Side-chain swaps in an antibody Fv against a polymerase nucleotidyl transferase domain-containing protein

The target, a polymerase nucleotidyl transferase domain-containing protein: MSLKLQVNLQTAKLAEFSRRYGVRELSLFGSVLRGDFRPDSDIDVLVDFEPNAQHSLYDLVRMEEELGALFGRKVDLVEKSGLRNPFRRHEILRTRQVIFAA

The starting Fv, numbered sequentially along each chain: VH: QVQLVQSGAEVKKPGASVKVSCKASGYTFTFYMINWMRQAPGQGLEWMGWIFPFLGLTTYADKFQGRVTFTLDTSISTAYMELSRLRSDDTAVYYCARGGDEKGGPYLKYWGQGTLVTVSS VL: DVVMTQSPLSLPVTLGQPASISCRSSQSLLYGDGNNYLHWYLQKPGQSPQLLIYLASKRASGVPDRFSGSGSGTDFTLKISRVEAEDVGVYYCMQTLEPKRTFGQGTKLEIK

Here is the predicted structure of the unmutated complex.
Amino acid sequence: MSLKLQVNLQTAKLAEFSRRYGVRELSLFGSVLRGDFRPDSDIDVLVDFEPNAQHSLYDLVRMEEELGALFGRKVDLVEKSGLRNPFRRHEILRTRQVIFAA
Amino acid sequence: QVQLVQSGAEVKKPGASVKVSCKASGYTFTFYMINWMRQAPGQGLEWMGWIFPFLGLTTYADKFQGRVTFTLDTSISTAYMELSRLRSDDTAVYYCARGGDEKGGPYLKYWGQGTLVTVSS
Amino acid sequence: DVVMTQSPLSLPVTLGQPASISCRSSQSLLYGDGNNYLHWYLQKPGQSPQLLIYLASKRASGVPDRFSGSGSGTDFTLKISRVEAEDVGVYYCMQTLEPKRTFGQGTKLEIK
């Protein structure tokens, strides 16, 4: 599969994923962006849901598994609304890269 | 053994585009970001952006947004920087650099040799 | 964007004497992992930049121990305990905490 076709397919899968789970924004953060990412590092993903989206803890587990399959690497999913420590929230929002926005 | 080898010097007219290549060897190309910098004569280093082969992600400095495009050809382990609508103040040495080393690391350890782009009428 | 401000911009130094270069960031570079995402580079005349110090204080492989880095948050310092002729060049600080990386303006070190 050519690189261009692979990237287009991944982008389409992220969009389809986001529609199914009511996701407004997906972002990468952490080591993958700071440049201390190793080939065996987990991928940190921040999810921001649509205001009216309904989801269970089971949905979060499935989202991690689906994103893990898509990225070929273990994903650690963090929900934006669950970031209660204002310093950690600020750090993540300041250092993230958006990969999908509705 | 990590090596980044850039394409040769170029002379361009205002309004043209330039595409600089950066061929990587000695490591797994798709695991690391490639950053692009430039340095105008007598001036400091300026970060232009990065491309990460993972997901094809790019980030551009605001100054270059809309004029610069980073692309890859993973089959030959090569990154490209294309800068369009060139102006005389785009005259600079352009560098590619790889982030990290095999143990990780949030820094630019390996640099290409630089490519002089001269924009003159 | 995080603005990186170096001082001085020009640093004439007598051979064998110490030198000190300051870098200030407009926002903290200290991350929750305890690291400061601030790095120092030297560009010798006619060469590509080379890494000296990473994560504020760690020396890169092959860098002499006369080079040291310190600081945290927004204030960082690169020190050369005894300047040698091969230390001539332009020194840059760079932050990698944010996805948009930024360099300081550079400090030109010269032997007077």
């Amino acid at each position: 599969m050519s690189l261009k076709l692979q990237v287009n397919l991944q982008t389409a899968k992220l969009a389809e994923f986001s529609r199914r789970y009511g996701v407004r924004e997906l972002s990468l953060f952490g080591s993958v962006l700071r440049g201390d990412f190793r080939p065996d590092s987990d991928i940190d993903v921040l999810v921001d849901f649509e205001p009216n989206a309904q989801h269970s803890l089971y949905d979060l587990v499935r989202m991690e598994e689906e994103l893990g399959a898509l990225f070929g690497r273990k994903v650690d999913l963090v929900e934006k609304s669950g970031l209660r420590n204002p310093f950690r929230r600020h750090e993540i929002l300041r250092t993230r890269q958006v990969i999908f926005a509705a | 053994q990590v090596q980044l080898v850039q394409s040769g010097a170029e002379v361009k007219k205002p309004g043209a585009s330039v595409k600089v290549s950066c061929k990587a060897s000695g490591y797994t190309f798709t695991f690391y970001m490639i950053n692009w910098m430039r340095q105008a004569p007598g001036q400091g280093l300026e970060w232009m952006g990065w491309i990460f082969p993972f997901l094809g992600l790019t980030t551009y400095a605001d100054k270059f947004q809309g004029r610069v495009t980073f692309t890859l050809d993973t089959s030959i382990s090569t990154a490209y920087m294309e800068l369009s609508r060139l102006r005389s103040d785009d005259t600079a040495v352009y560098y590619c650099a790889r982030g990290g080393d095999e143990k990780g690391g949030p820094y630019l350890k390996y640099w290409g040799q630089g490519t002089l782009v001269t924009v003159s009428s | 964007d995080v603005v990186m401000t170096q001082s001085p911009l020009s640093l004439p130094v007598t051979l064998g004497q110490p030198a000190s270069i300051s870098c200030r960031s407009s926002q903290s570079l200290l991350y929750g992992d305890g690291n400061n995402y601030l790095h120092w580079y030297l560009q010798k005349p006619g060469q590509s930049p080379q890494l000296l110090i990473y994560l504020a204080s760690k020396r890169a492989s092959g860098v002499p121990d006369r080079f040291s880095g310190s600081g945290s948050g927004t204030d960082f310092t690169l020190k050369i305990s005894r300047v040698e002729a091969e230390d001539v060049g332009v020194y840059y600080c760079m932050q990698t905490l944010e996805p948009k990386r930024t360099f300081g303006q550079g400090t030109k070190l010269e032997i007077k």

All structures and binding changes here are computed, and none is confirmed by measurement.

1. The starting Fv, our first template, receives heavy-chain Met33Leu, Trp50Asn, Phe54Lys and Lys103Trp. Met33 and Trp50 rest against target Leu33, Phe54 meets target Ile43 and Phe71, and Lys103 grazes target Arg38. Predicted binding deteriorates sharply. No reliable complex emerges, plausibly because hydrophobic target residues lose their aromatic partners, though the swaps cannot be judged separately.

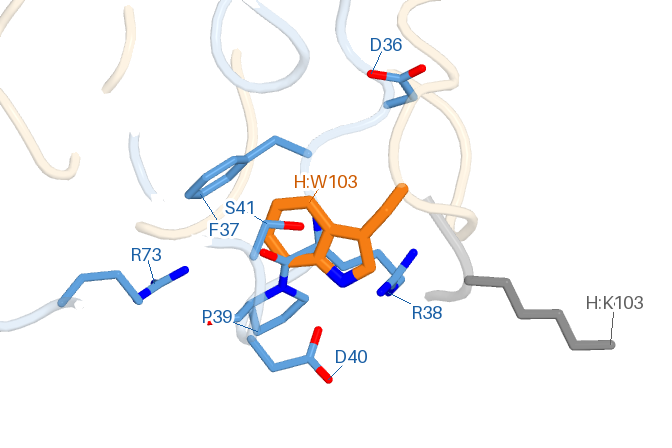
Heavy-chain Lys103Trp is overlaid on the template pose near target Arg38, with the old side chain gray, the new orange and target residues blue. Dashes in these pictures mark polar contacts in a single prediction; only those that persist from model to model count as bonds in the text.

2. The template is altered by light-chain Ser28Lys, where serine's backbone hydrogen-bonds to target Arg94. Its predicted grip loosens. The bond survives, so the contacts do not explain the loss; positive charge near the arginine may be unwelcome.

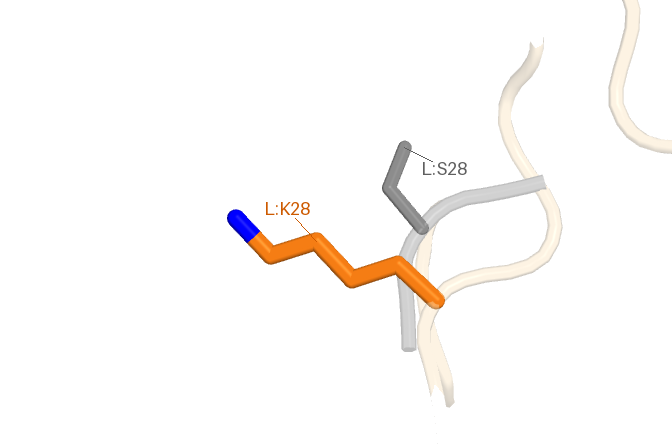
Light-chain Ser28Lys has no target residue close enough to draw.

3. This variant combines heavy-chain Phe31Asp, Met33Gln and Tyr107Phe with light-chain Tyr31Glu. Phe31 touches target Pro39, Met33 target Leu33, and Tyr31 target Arg34 and Glu91; Tyr107 has no lasting contact. The modelled complex is about equally stable, and the template stays. Asp31 adds a salt bridge to target Arg73 and Gln33 bonds to the backbone of target Val32, but the light chain loses hydrogen bonds to target Arg34, Glu91 and Arg94. Gains and losses may cancel.

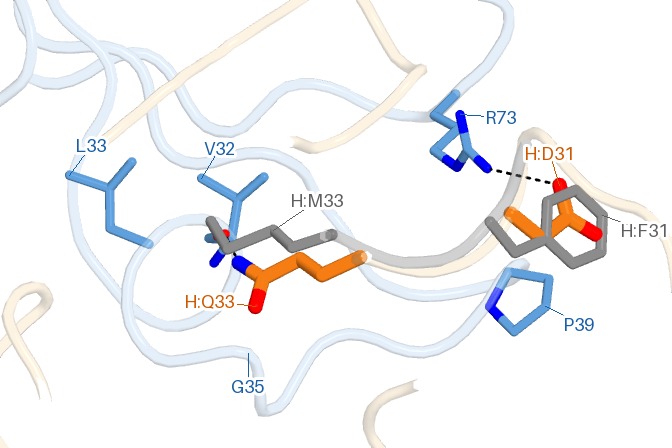
Heavy-chain Met33Gln and Phe31Asp appear with target Val32, Leu33, Pro39 and Arg73.

4. Heavy-chain Met33Leu alone replaces the methionine lying against target Leu33. Computationally, this variant binds far less favorably than the template. It finds no dependable pose, suggesting that branched leucine fits poorly where the more flexible methionine or glutamine can settle.

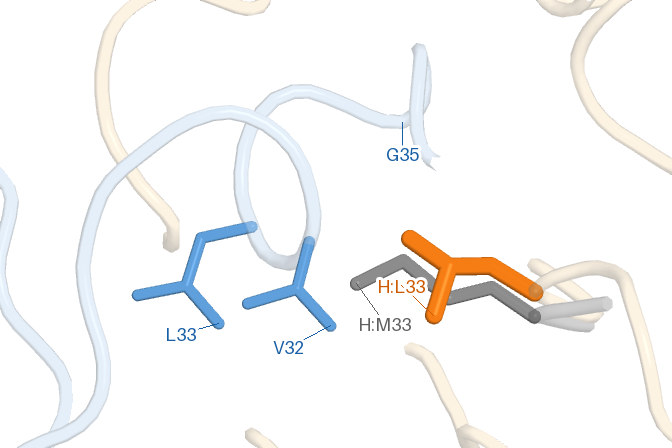
Heavy-chain Met33Leu appears with target Val32, Leu33 and Gly35.

5. Next is light-chain Gly32Asp, at a glycine whose backbone hydrogen-bonds to target Glu91. The result is a much looser predicted binder. The model cannot place it with confidence, perhaps because aspartate crowds the loop and repels the glutamate.

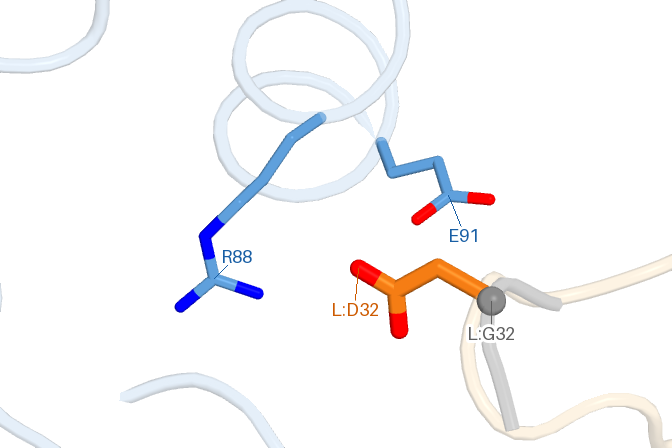
Light-chain Gly32Asp is overlaid on the template pose beside target Arg88 and Glu91.

6. Heavy-chain Phe52Ile replaces a ring contacting target Val32 and Phe37. Predicted binding improves, and this variant becomes the template. Ile52 keeps only the Val32 contact, while heavy-chain Ile51 now reaches target Leu3. A smaller hydrophobic side chain may let the CDR-H2 loop seat better.

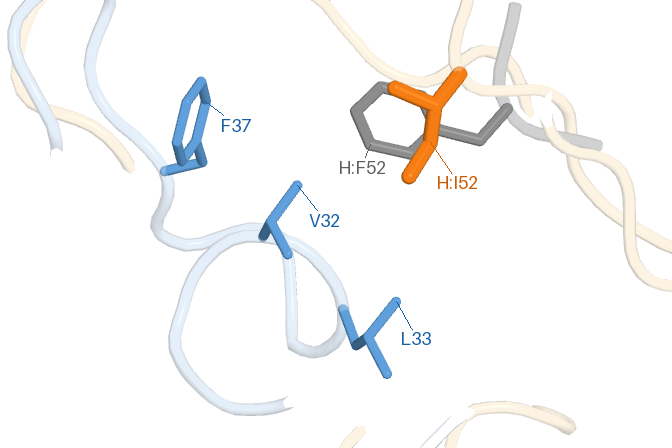
Heavy-chain Phe52Ile appears with target Val32, Leu33 and Phe37.

7. Light-chain Gly32Asn alters the glycine bonded to target Glu91. The modelled grip weakens. Despite new heavy-chain contacts elsewhere, that backbone bond disappears, and Asn32 only skims target Arg88 and Glu91. Since asparagine is neutral, size or backbone shape probably matters here.

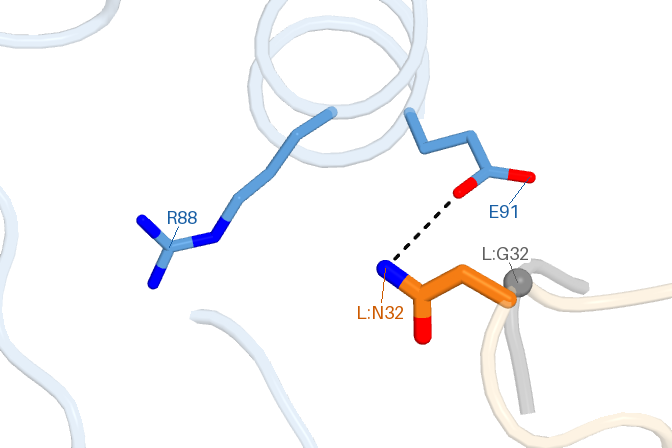
Light-chain Gly32Asn is shown with target Arg88 and Glu91.

8. Heavy-chain Leu55Val, Thr59Ala and Glu102Asp accompany light-chain Tyr37Trp. Leu55 touches target Phe71 and Glu102 grazes target Pro39, while Thr59 hydrogen-bonds to target Gln97 and Tyr37 to target Arg34 and Asp36. The predicted complex is far less stable. The pose moves, and although Val55 still meets Phe71 and Trp37 lies against Arg34, those hydrogen bonds vanish. Removing the hydroxyl groups likely contributes.

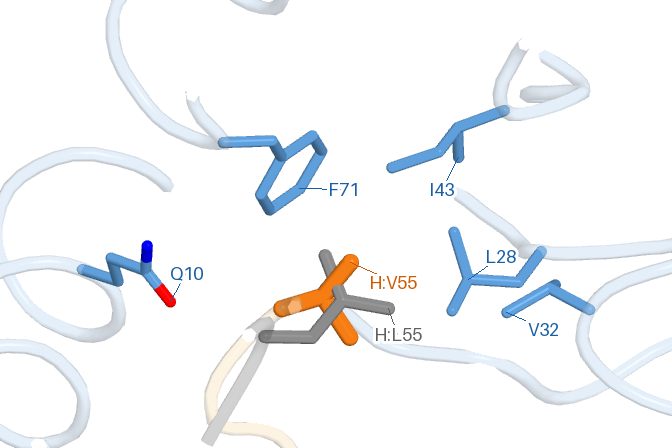
Heavy-chain Leu55Val appears with target Gln10, Val32 and Phe71.

9. Light-chain Arg101Thr replaces an arginine that leans on target Arg34 and hydrogen-bonds to the target backbone at Leu33 and Arg34. Computationally, this variant binds much less favorably than the template. No credible pose remains; threonine is presumably too short to reach that backbone.

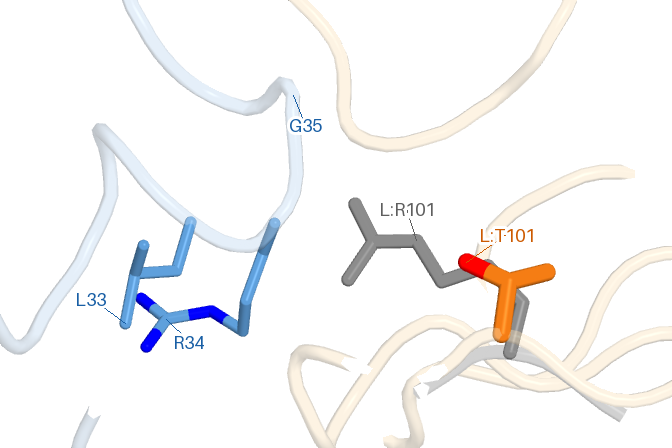
Light-chain Arg101Thr is shown with target Leu33, Arg34 and Gly35.

10. Consider heavy-chain Gly56Val, where glycine scarcely reaches target Leu3 and Val7. This is a tighter predicted binder and becomes the template. Valine nestles against Leu3, Gln6 and Val7 on a target helix, probably filling empty space with nonpolar surface. The backbones of heavy-chain Leu55 and Thr58 also gain bonds to target Gln10 and Gln97, though other contacts with Leu3 lapse.

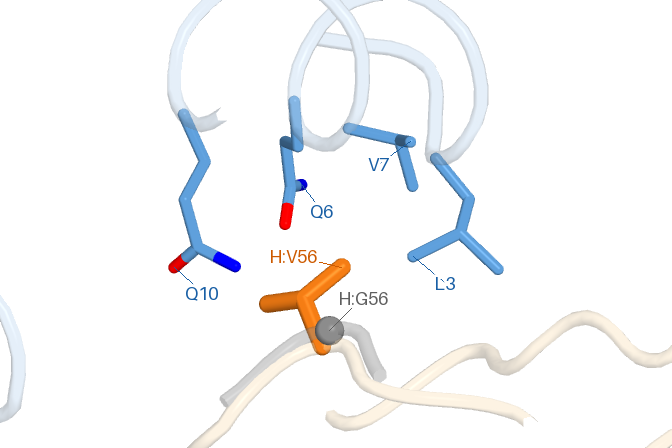
Heavy-chain Gly56Val appears with target Leu3, Gln6, Val7 and Gln10.

11. Heavy-chain Val56Gly and Glu102Tyr join light-chain Tyr31Asp and Gly32Ser. Val56 covers that helix, Glu102 brushes target Pro39, Tyr31 meets target Arg34 and Glu91, and Gly32 bonds to the same glutamate. Predicted binding deteriorates greatly. No trustworthy complex forms; losing the valine and Tyr31 contacts is a plausible cause, but no swap is isolated.

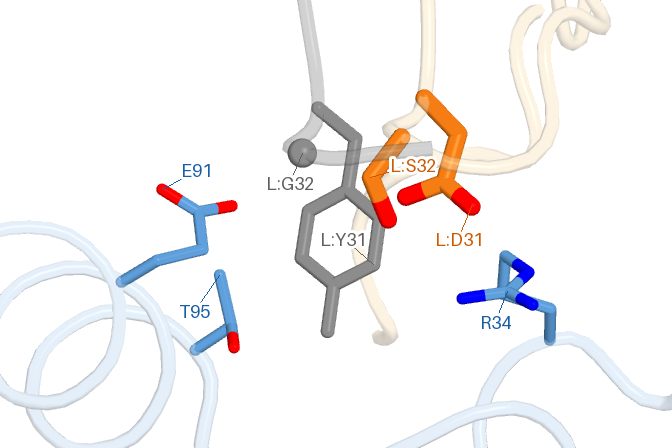
Light-chain Tyr31Asp and Gly32Ser appear with target Arg34, Glu91 and Thr95.

12. The template is altered by heavy-chain Phe31Lys, Ile52Tyr, Phe54Ile and Leu57Ile. Phe31 contacts target Pro39, Ile52 target Val32, and Phe54 target Phe37, Ile43 and Arg73; Leu57 skims target Leu28, Gln97 and Ile99. The predicted grip loosens drastically. With no reliable pose, we can only suspect that lysine repels Arg73 or that the reshaped CDR-H2 fits poorly.

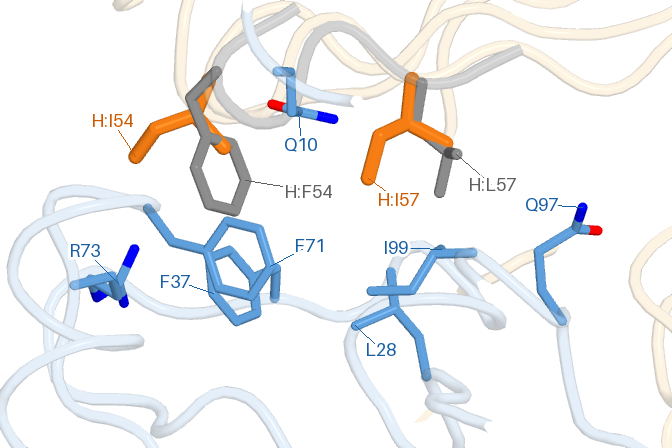
Heavy-chain Phe54Ile and Leu57Ile appear with target Leu28, Phe37, Arg73 and Gln97.

13. Heavy-chain Trp50Arg and Pro106Arg come with light-chain Gln27Tyr and Tyr37Asp. The old residues meet target Leu33, Asp36, Arg94 (faintly) and Arg34, respectively. The modelled complex is less stable. Arg50 bonds to target Gln97, Tyr27 bonds to target His90, and Asp37 forms a salt bridge with target Arg34. However, Arg106 brings like charge beside that arginine and Leu33 loses its tryptophan cover, which may outweigh the gains.

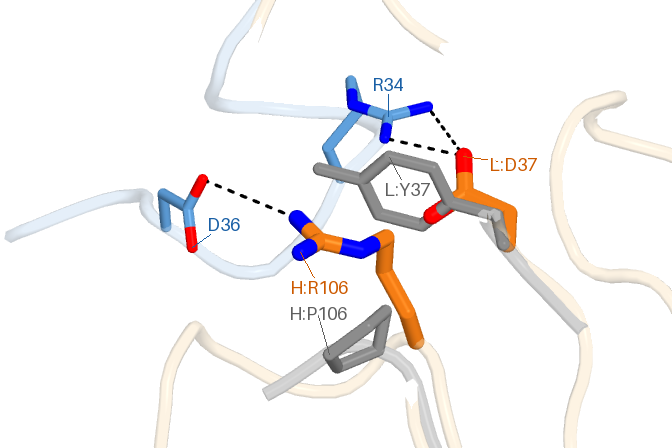
Heavy-chain Pro106Arg and light-chain Tyr37Asp appear with target Arg34 and Asp36, the template overlaid on the new pose.

14. Heavy-chain Phe31Asp, on its own, replaces the ring resting on target Pro39. Computationally, the variant binds less favorably than the template. Asp31 keeps that contact and forms a salt bridge with target Arg73, which perhaps fails to repay the lost ring and the cost of stripping water from the charges.

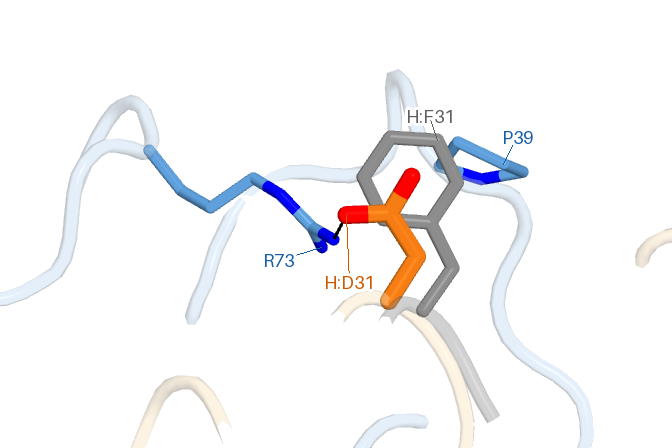
Heavy-chain Phe31Asp is shown with target Pro39 and Arg73.

15. Now take light-chain Ser28Gln, at the serine whose backbone bonds to target Arg94. It is predicted to bind about as tightly as the template, which stays. The bond persists, as expected of a backbone interaction, and light-chain Asp33 comes near the like charge of target Asp36. Neutral glutamine seems better tolerated than lysine.

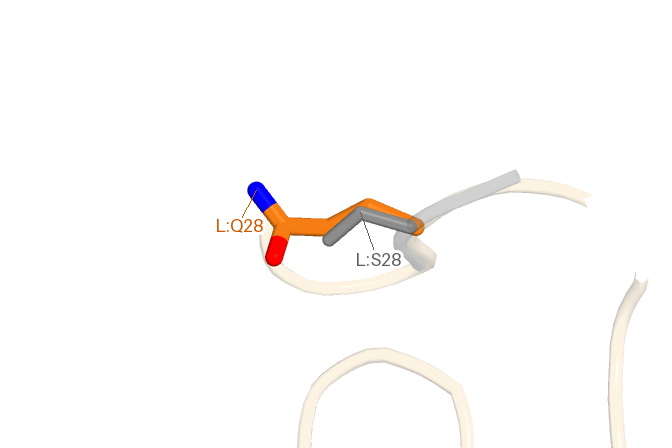
Light-chain Ser28Gln is shown with no target residue in drawing range.

16. Heavy-chain Phe31Asp joins light-chain Gly32Ser, Asp33Lys and Glu98Leu. Phe31 touches target Pro39, Gly32 bonds to target Glu91, Asp33 has no lasting contact, and Glu98 forms a salt bridge with target Arg94. Predicted binding improves, and all four swaps enter the template. Asp31 again pairs with target Arg73. Ser32 keeps the backbone bond to Glu91 and adds one from its side chain, while Leu98 lies against target Arg94 and Thr95. Lys33 finds no steady partner but may ease repulsion near target Asp36. Since Phe31Asp alone is unfavorable, the light-chain swaps probably supply the gain, in unknown shares.

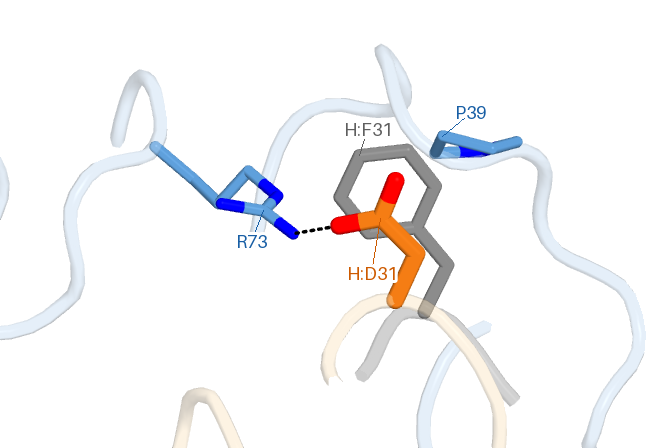
Heavy-chain Phe31Asp appears beside target Pro39 and Arg73.

17. Light-chain Asn35Lys alters a residue with no persistent target contact. The predicted grip stays about as it was, so the swap is not kept. Lys35 forms a salt bridge with target Asp36, but competition from water may leave little net benefit.

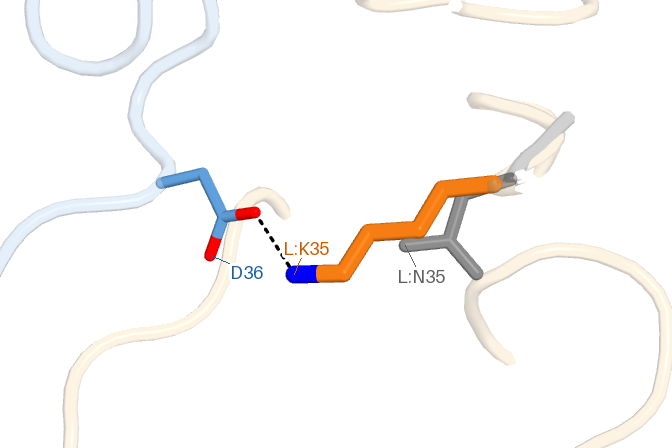
Light-chain Asn35Lys is shown with target Asp36.

18. Heavy-chain Leu55Met, Gly104Tyr and Gly105Thr accompany light-chain Arg101Trp. Leu55 contacts target Gln10 and Phe71, the glycines skim the target loop from Gly35 to Arg38, and Arg101 holds the backbone of target Leu33 and Arg34. The predicted complex is far less stable. The Fv moves to another surface, with Met55 on target Leu60 and Leu77 and Tyr104 bonded to target Glu64. Losing the arginine while enlarging the glycines probably disrupts the original fit.

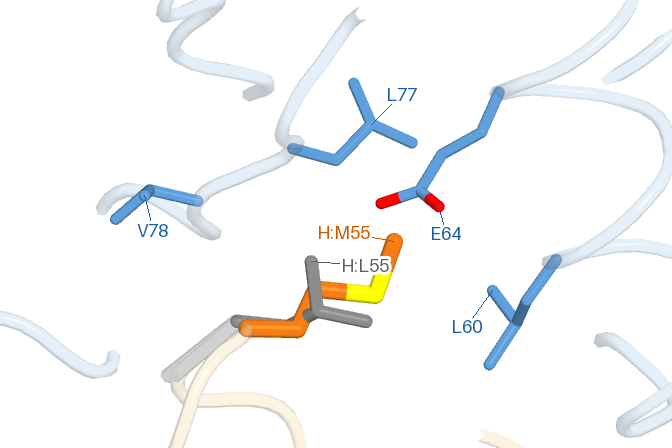
Heavy-chain Leu55Met appears with target Leu60, Glu64, Leu77 and Val78, the template overlaid on the new pose.

The best design is variant 16, predicted to bind far better than the start and with a confidently modelled interface. It carries heavy-chain Phe31Asp, Phe52Ile and Gly56Val, and light-chain Gly32Ser, Asp33Lys and Glu98Leu.

Its sequence: VH: QVQLVQSGAEVKKPGASVKVSCKASGYTFTDYMINWMRQAPGQGLEWMGWIIPFLVLTTYADKFQGRVTFTLDTSISTAYMELSRLRSDDTAVYYCARGGDEKGGPYLKYWGQGTLVTVSS VL: DVVMTQSPLSLPVTLGQPASISCRSSQSLLYSKGNNYLHWYLQKPGQSPQLLIYLASKRASGVPDRFSGSGSGTDFTLKISRVEAEDVGVYYCMQTLLPKRTFGQGTKLEIK

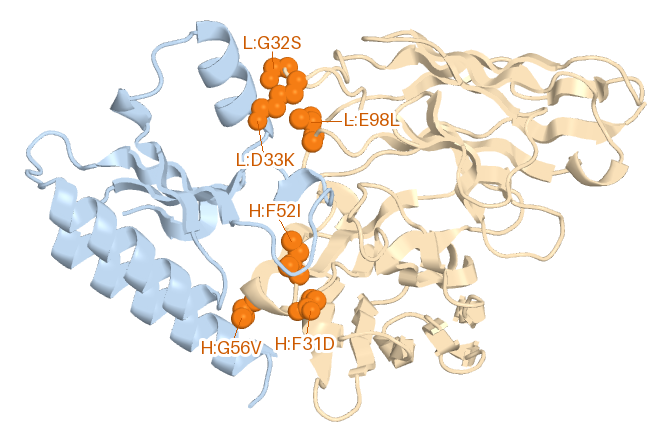
The final complex shows the target in pale blue and the binder in pale orange, with side chains changed from the start as orange spheres.

On the heavy chain, the predictions favor well-fitted hydrophobic side chains: Trp50 on target Leu33, Phe54 on target Phe37 and Ile43, Leu55 on target Phe71, and Val56 on target Gln6 and Val7. They prefer isoleucine to phenylalanine at position 52 and methionine to leucine at 33, while Thr59 offers a hydroxyl to target Gln97.

On the light chain, they favor the long reach of Arg101 to the target backbone, Tyr31 and Tyr37 around target Arg34, and a small residue at 32 that preserves the bond to target Glu91. Gln27 and the Ser28 backbone hold target Arg94, while nonpolar Leu98 and Pro99 cover target Thr95. Several of these preferences rest only on combined swaps.

The predictions discourage aspartate or asparagine at light-chain 32, lysine at light-chain 28, and replacing light-chain Arg101. They also give little reason to chase salt bridges, since neither single swap that adds one improves computed binding.